# Side-chain edits to an antibody Fv against an anti-sigma factor antagonist

A glutamate on a helix of the target, an anti-sigma factor antagonist from Bacillota, lay where the heavy-chain loops of the starting antibody Fv converged, surrounded by basic, hydroxyl and aromatic side chains. All structures and binding effects described here were computed, so they are plausible estimates rather than measurements.

Target sequence: MKNITIPENFSVEEASEYRKKLNELIENGEKDFTLDFSNCTFIDSTGLGVLVGVYKKCNELNGNFVVQSITNPQVLKIFKLTRLDKVFNIAK

Starting Fv: VH: QLQLQESGPGLVKPSETLTLTCTVSGGSISNRKYFWVWIRQPPGKGLEWIGHIYPSGIAFYNPSLKSRVTVSVDTSKNQFSLKLNSVAATDTALYYCARVDKKYGHGALDIWGQGTLVTVSS VL: QSALTQPASVSGSPGQSITISCTGTSSDVLGNNDASWYQQHPGKAPELMIYKASNRLSGVSDRFSGSKSGNTASLTISGLQAEDEADYYCSSYTPNGQLVFGGGTKLTVL

Modelled complex:
């Protein structure tokens, strides 16, 4: 299980960096991820796209994808509005 | 206060390369809270995003210009630059550099240069 | 075609309220992403007025207010004054990180 800390602002630049990082981990055989949102205060469509992409790859590999520690109300609202709170395994 | 100043040629011949430089004063171009944007406005027309670059060197470009455009940062000079290859009359525009302070959101250009007019003419 | 659609022009009389709309082609542009608004007077650079759909930048009159519902952002100017006559642009960004401006709206004060 790989623990990944999501940055405070998970938008365009950070999404590009994390897309590359997470895809490289998957290519190297990692299929089980926990994404820690405790520091995250902002996410947009670019960040959500990274999450969905990695989620799909984890499922194809019969791996686990867990989102944990969503503490910011506006971030939680985005997950609910997009209904990703019903798609992802959300802990805590 | 942070300020932006565009510099470069006012007149460029067709098929040549346009190079513009934006000098940042009163702050550091390397500050990761910010990223740096080029916008243009053809005479009598609206605003068009050209491209932008983060302090990390990651850059994004308008797909309609992607084959001809490069944006770069020179941290030693506290500047960022636009190169647009193979210019044509349709590249005649007022060119702006701008800053995004990420605290205002990704699409919020909170500081603009004065703009520099570039005319493409033989 | 811009991913953000604005009316080409709006007009109002002094003292009235007017609203300028900005509609995205998908929820990924405005539904999940922030909207910003700019004012541009003739011969001048654009100036940021509203960020994150509804927040005024410091120094912007409280006659200007922004909102967003679904894929539509709105800029409302109350107590219309002659100096409000300008071009107004909305902006946001795509899921691929591309910045987008609306086509602009010319406000005329009659």
């Amino acid at each position: 299980m790989k623990n990944i800390t999501i940055p405070e602002n998970f938008s365009v630049e950070e999404a590009s960096e994390y897309r590359k990082k997470l895809n490289e981990l998957i290519e190297n055989g990692e299929k089980d991820f926990t994404l820690d949102f405790s520091n995250c205060t902002f996410i947009d469509s670019t960040g959500l796209g990274v999450l969905v992409g990695v989620y799909k790859k984890c499922n194809e590999l019969n791996g686990n994808f867990v989102v944990q520690s969503i503490t910011n109300p506006q971030v939680l609202k985005i997950f609910k509005l997009t209904r990703l709170d019903k798609v992802f395994n959300i802990a805590k | 206060q942070l300020q932006l100043q565009e510099s470069g040629p006012g007149l460029v011949k067709p098929s040549e390369t346009l190079t513009l430089t934006c000098t940042v004063s009163g702050g550091s171009i390397s500050n990761r809270k910010y990223f740096w944007v080029w916008i243009r406005q053809p005479p009598g027309k609206g605003l068009e995003w050209i491209g932008h670059i983060y302090p990390s060197g990651i850059a994004f470009y308008n797909p309609s210009l992607k084959s001809r455009v490069t944006v770069s940062v020179d941290t030693s000079k506290n500047q960022f630059s636009l190169k647009l290859n193979s210019v044509a009359a349709t590249d005649t525009a007022l060119y702006y550099c701008a800053r995004v302070d990420k605290k205002y959101g990704h699409g919020a250009l909170d500081i603009w240069g004065q703009g520099t007019l570039v005319t493409v003419s033989s | 075609q811009s991913a953000l659609t604005q009316p080409a022009s709006v007009s109002g009389s002094p003292g009235q309220s007017i609203t300028i709309s900005c509609t995205g082609t998908s929820s990924d542009v405005l539904g999940n992403n922030d909207a910003s608004w700019y004012q541009q007077h003739p011969g001048k650079a654009p100036e940021l007025m509203i960020y994150k759909a509804s927040n005024r930048l410091s120094g912007v009159s409280d006659r200007f207010s922004g909102s967003k519902s679904g894929n539509t952002a709105s800029l409302t100017i109350s107590g219309l004054q002659a100096e409000d006559e300008a071009d107004y642009y909305c902006s946001s960004y795509t899921p691929n990180g591309q910045l987008v401006f609306g086509g602009g709206t010319k406000l005329t004060v009659l």

Numbering runs sequentially along each chain and follows no antibody scheme. Each variant was made from, and compared with, the best design so far, called the parent.

## Heavy R32K/H106A

In the starting design, heavy Arg32 in CDR-H1 formed salt bridges with target Glu13 and Glu17, while heavy His106 in CDR-H3 rested against target Val12. Changing them to lysine and alanine, respectively, weakened predicted binding. The variant could not be placed reliably on the target, and this comparison could not apportion the loss between the edits.

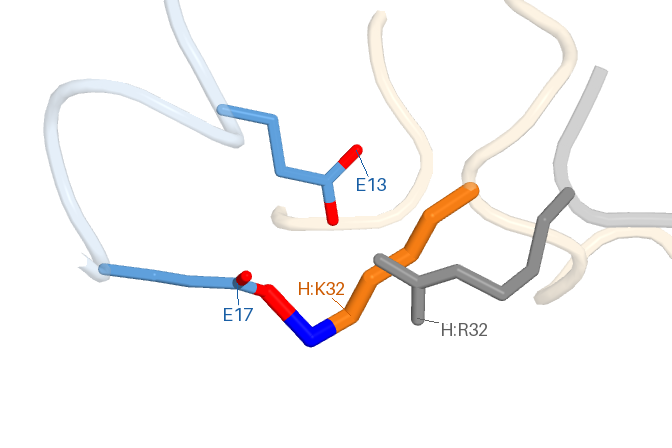
Heavy R32K beside target Glu13 and Glu17, with the old side chain gray, the new one orange and target residues blue. Here and below, any dashes link polar atoms that lie close in one sampled model; only those that persist from model to model count as bonds in the text.

## Light N33H

Light Asn33 in CDR-L1 hydrogen-bonded to both the backbone and the side chain of target Ser45. With histidine there, predicted binding was weaker. No dependable complex emerged, but the ring may have been unable to reproduce the amide's hydrogen-bond geometry.

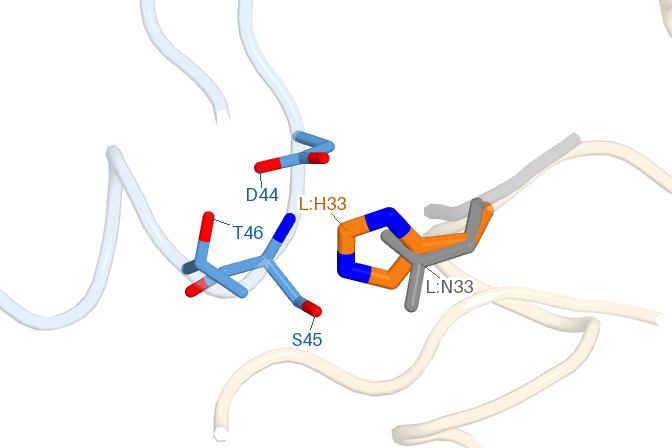
Light N33H, overlaid on the parent's pose, near target Asp44, Ser45 and Thr46.

## Heavy F60D

Aspartate replaced heavy Phe60, a CDR-H2 residue that lay against target Val12. Predicted binding fell, and the binding geometry became uncertain. A short, charged side chain was presumably a poor cover for the nonpolar valine.

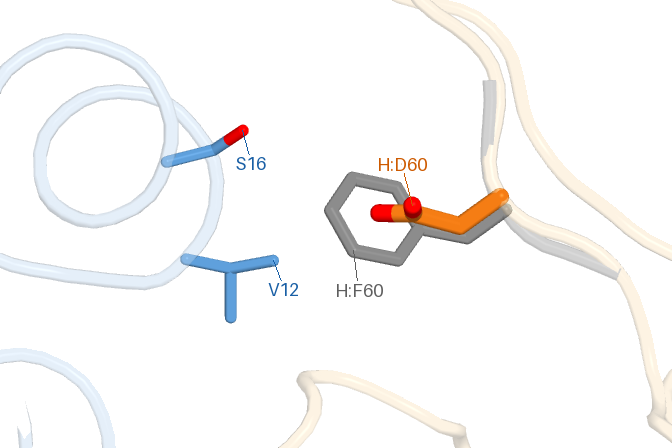
Heavy F60D, overlaid on the parent's pose, near target Val12 and Ser16.

## Heavy H106A

This variant changed only heavy His106, trading the ring that touched target Val12 for the methyl group of alanine. It was predicted to bind more weakly. Although its position on the target was unresolved, the loss suggested that the ring supplied useful packing.

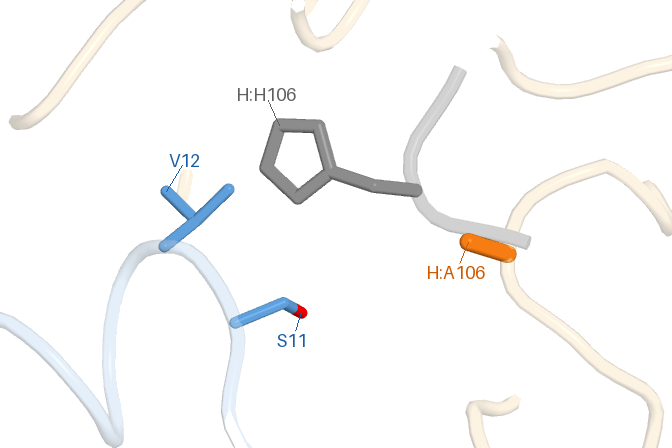
Heavy H106A with target Ser11 and Val12.

## Heavy R32Y/S56R

Tyrosine replaced heavy Arg32, the partner of target Glu13 and Glu17, and arginine replaced heavy Ser56 in CDR-H2, which hydrogen-bonded to the same Glu13. The result was weaker predicted binding, without a trustworthy structure. Positive charge apparently could not simply be moved between these loops, though neither edit was examined alone.

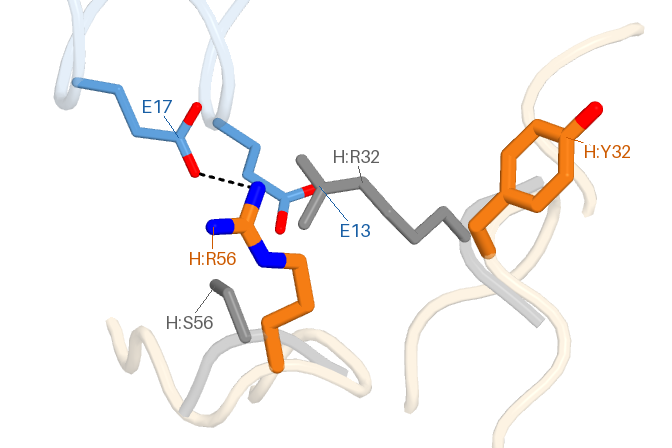
Heavy R32Y/S56R with target Glu13 and Glu17.

## Heavy Y54N

The ring of heavy Tyr54 in CDR-H2 lay across target Val12 and Glu13. Substituting asparagine weakened predicted binding and left the new contacts undefined. A small amide probably could not cover the surface that the ring had spanned.

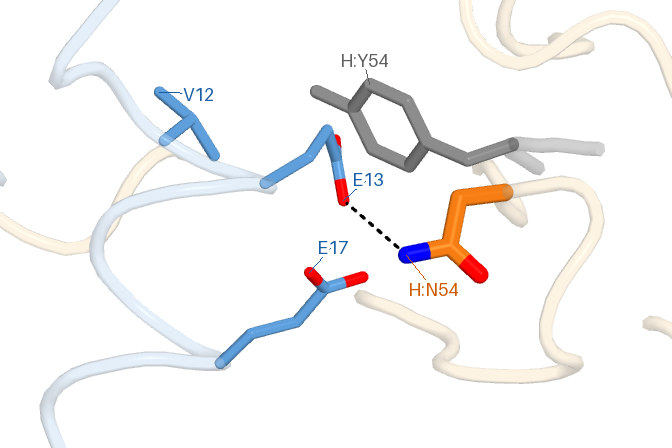
Heavy Y54N with target Val12, Glu13 and Glu17.

## Heavy K102R

Heavy Lys102 in CDR-H3, salt-bridged to target Glu13 and Glu14, was changed to arginine. Predicted binding was weaker despite the conserved charge. No reliable structure showed why, but the broad guanidinium group may have fitted between the carboxylates less well than the compact amine.

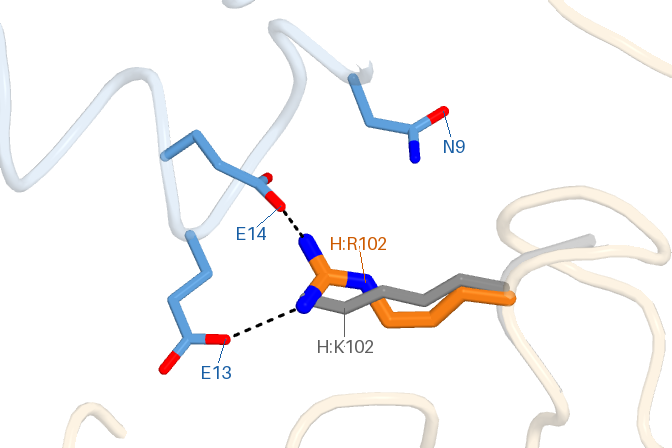
Heavy K102R with target Asn9, Glu13 and Glu14.

## Heavy S56H

Histidine took the place of heavy Ser56, whose hydroxyl hydrogen-bonded to target Glu13. The variant had weaker predicted binding and no settled orientation. Space beside the glutamate may have been limited, which would also fit the earlier variant carrying arginine here.

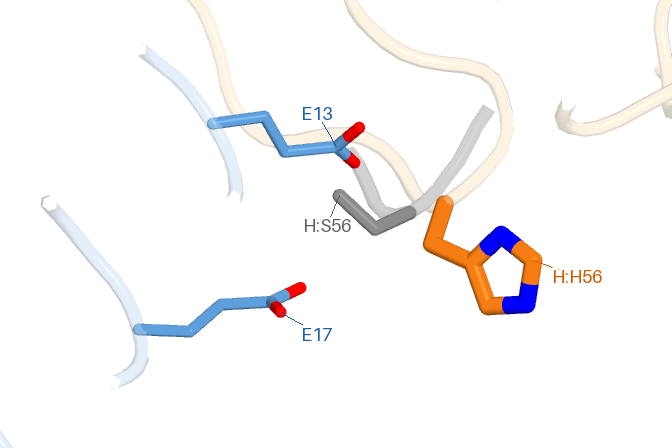
Heavy S56H, overlaid on the parent's pose, near target Glu13 and Glu17.

## Light D28Q

Light Asp28 in CDR-L1 only grazed target Ser45. Exchanging it for glutamine left predicted binding essentially unchanged, and the edit was not kept. The glutamine made equally marginal contact, suggesting that charge and length mattered little at this edge of the interface.

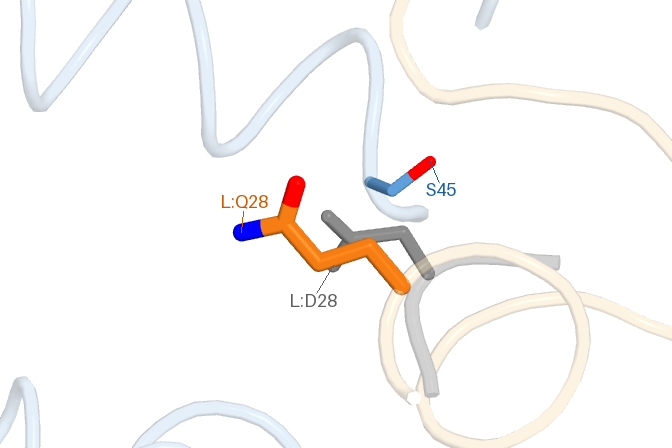
Light D28Q with target Ser45.

## Heavy R32K/light Y93N

Lysine at heavy Arg32, the residue bridging target Glu13 and Glu17, was combined with asparagine at light Tyr93 in CDR-L3. That tyrosine had contacted target Val12 and Asp44 and hydrogen-bonded to the latter. Together the edits weakened predicted binding, and no convincing complex formed. Loss of the tyrosine's packing and reach may have contributed, but its share was not isolated.

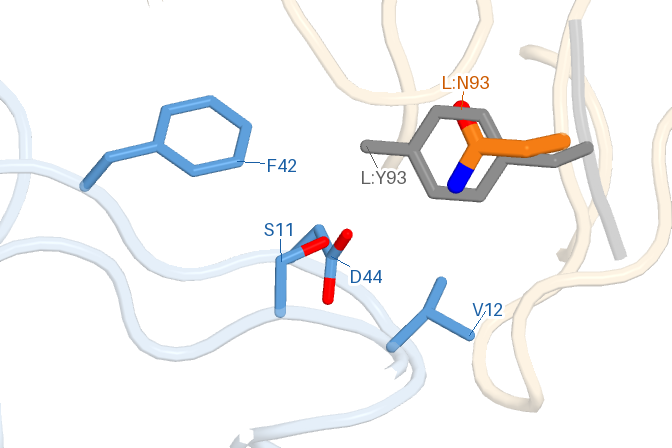
Light Y93N, overlaid on the parent's pose, near target Ser11, Val12, Phe42 and Asp44.

## Heavy H106W

Heavy His106, adjoining target Val12, was enlarged to tryptophan. Predicted binding declined, and the indole's contacts could not be established. Since alanine had also been unfavorable, the position seemed to suit the intermediate size or the polarity of histidine.

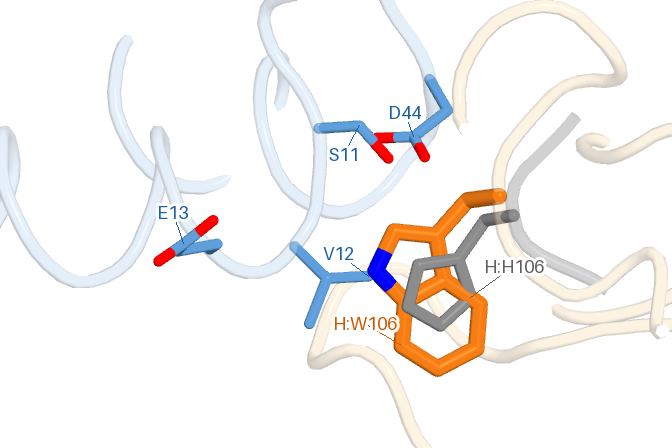
Heavy H106W, overlaid on the parent's pose, near target Ser11, Val12, Glu13 and Asp44.

## Heavy R32K

Here lysine replaced heavy Arg32, the salt-bridge partner of target Glu13 and Glu17, with no accompanying edit. This sufficed to weaken predicted binding and leave the complex uncertain. Charge alone was apparently not enough, perhaps because lysine lacked the planar arrangement of hydrogen-bond donors found in arginine.

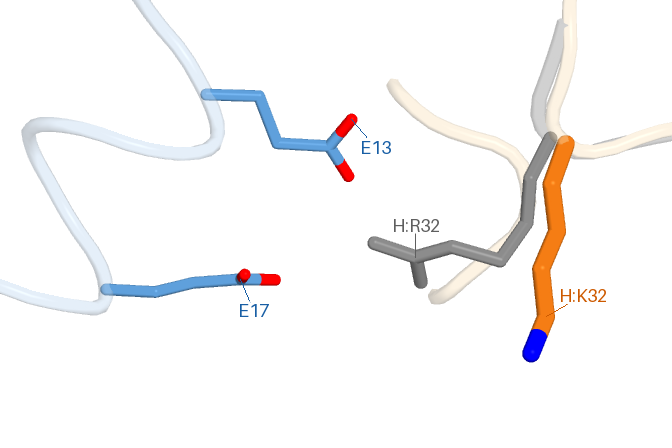
Heavy R32K, overlaid on the parent's pose, near target Glu13 and Glu17.

## Heavy Y54A

Heavy Tyr54, which covered target Val12 and Glu13, was shortened to alanine. Weaker predicted binding followed, with no well-defined placement. Polar and nonpolar small replacements had now behaved alike, which pointed to the tyrosine's broad ring as the useful feature.

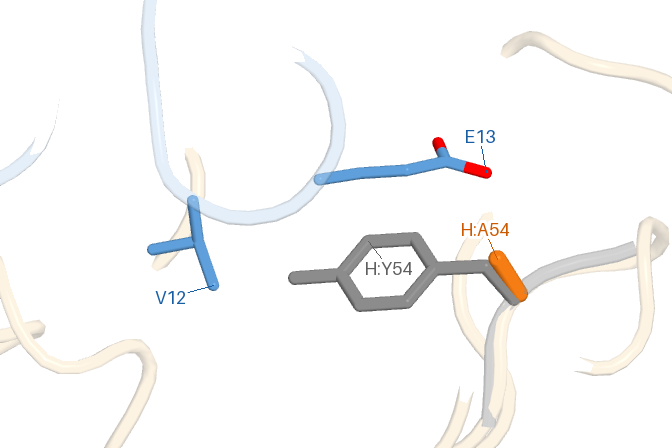
Heavy Y54A, overlaid on the parent's pose, near target Val12 and Glu13.

## Light N33Y

Tyrosine was substituted for light Asn33, the hydrogen-bond partner of target Ser45. Predicted binding was stronger, and this variant became the parent.

The Fv shifted on the target, with light Tyr33 lying against target Phe42, Gln74 and Ile78 and hydrogen-bonding to the backbone of target Ile43. Elsewhere, heavy Ser56 gained packing against target Glu13, heavy His106 a hydrogen bond to target Asn9, and light Pro95 a backbone-to-backbone hydrogen bond with target Ser45. Tyrosine probably combined nonpolar contact with a hydroxyl that reached the target backbone, a combination that the shorter, more polar histidine could not offer.

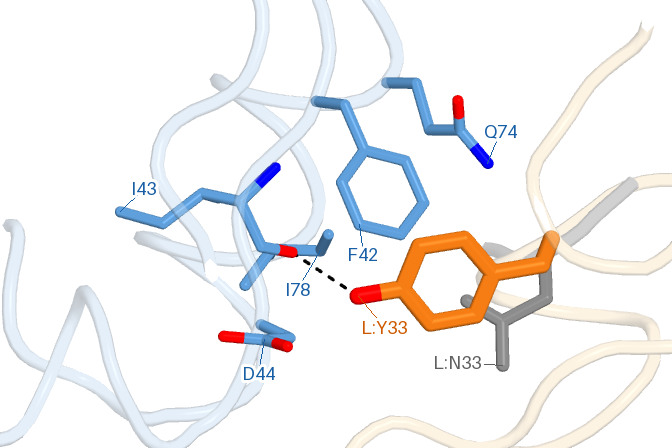
Light N33Y with target Phe42, Ile43, Asp44, Gln74 and Ile78.

## Light N32F

In the new parent, light Asn32 in CDR-L1 was linked to target Gln74 by a hydrogen bond involving the backbone. Replacing it with phenylalanine made predicted binding much stronger, and the edit was carried forward alongside light N33Y.

The ring settled against target Ile78 and Leu81, and burial of this nonpolar helix face was the likely source of the gain. Heavy Ile58 also came against target Glu13, and light Asn96 hydrogen-bonded to target Ser45. Light Lys68 in the framework ended up near target Lys77, a potentially repulsive pairing that was apparently outweighed.

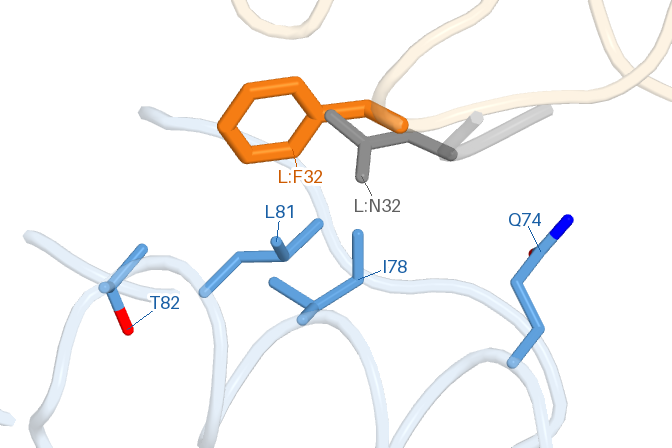
Light N32F with target Gln74, Ile78, Leu81 and Thr82.

## Heavy R32H/light P95F

Histidine replaced heavy Arg32, which leaned on target Glu13 and formed salt bridges with it and Glu17. Phenylalanine replaced light Pro95 in CDR-L3, which held target Ser45 through backbone hydrogen bonds. The pair strengthened predicted binding, and both edits were kept.

Heavy His32 hydrogen-bonded to target Glu13, giving up the salt bridges. Light Phe95 preserved the backbone bonds and added packing against target Asp44, Ser45, Leu48 and Thr82. Light Tyr93 regained its packing and hydrogen bond with target Asp44, whereas light Asn96 lost its bond to target Ser45. The added nonpolar contact was a plausible contributor, but neither edit was tried alone, so the gain belonged to the pair.

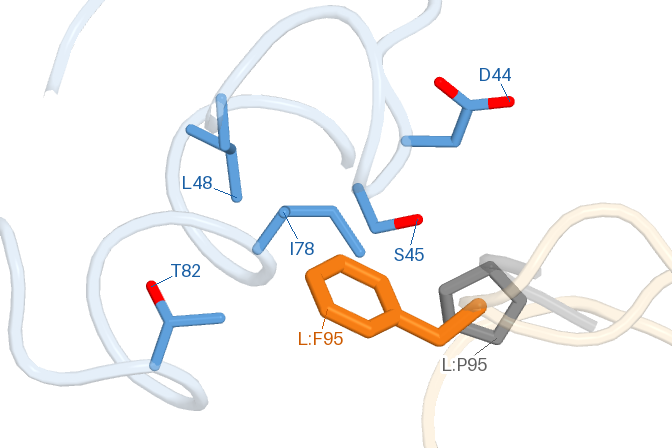
Light P95F with target Asp44, Ser45, Leu48, Ile78 and Thr82.

## The design carrying heavy R32H and light N32F/N33Y/P95F

The last variant was the best overall, with a confidently modelled interface and much stronger predicted binding than the starting Fv.

Final Fv: VH: QLQLQESGPGLVKPSETLTLTCTVSGGSISNHKYFWVWIRQPPGKGLEWIGHIYPSGIAFYNPSLKSRVTVSVDTSKNQFSLKLNSVAATDTALYYCARVDKKYGHGALDIWGQGTLVTVSS VL: QSALTQPASVSGSPGQSITISCTGTSSDVLGFYDASWYQQHPGKAPELMIYKASNRLSGVSDRFSGSKSGNTASLTISGLQAEDEADYYCSSYTFNGQLVFGGGTKLTVL

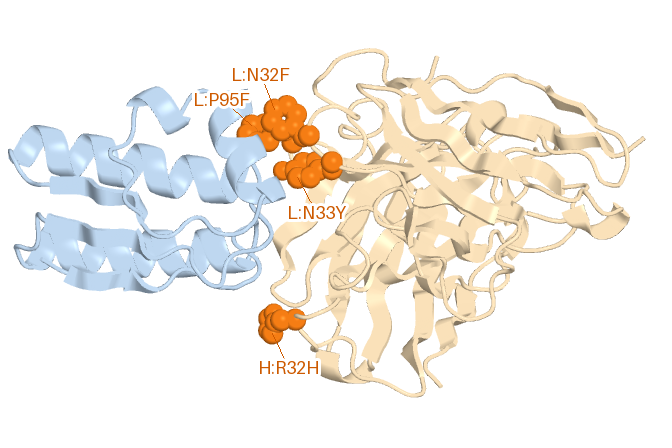
The whole final complex, with the target pale blue, the binder pale orange and the side chains that differ from the start as orange spheres.

The predictions favored aromatic light-chain residues against the target's nonpolar surface: Phe32 on target Ile78 and Leu81, and Tyr33 on target Phe42 and Ile78 with a hydrogen bond to the Ile43 backbone. Light Phe95, favored together with heavy His32, extended this coverage to target Leu48 and Thr82, while light Tyr93 held target Asp44.

On the heavy chain, they favored keeping the rings of Tyr54 and Phe60 over target Val12, a small Ser56 and a hydrogen-bonding residue 32 beside target Glu13, Lys102 against target Glu14, and His106 by target Asn9 and Phe42. As judged in the starting design, the edits to avoid were shrinking those heavy-chain rings, enlarging heavy Ser56, resizing heavy His106, placing histidine at light position 33, and treating lysine and arginine as interchangeable beside the target's glutamates.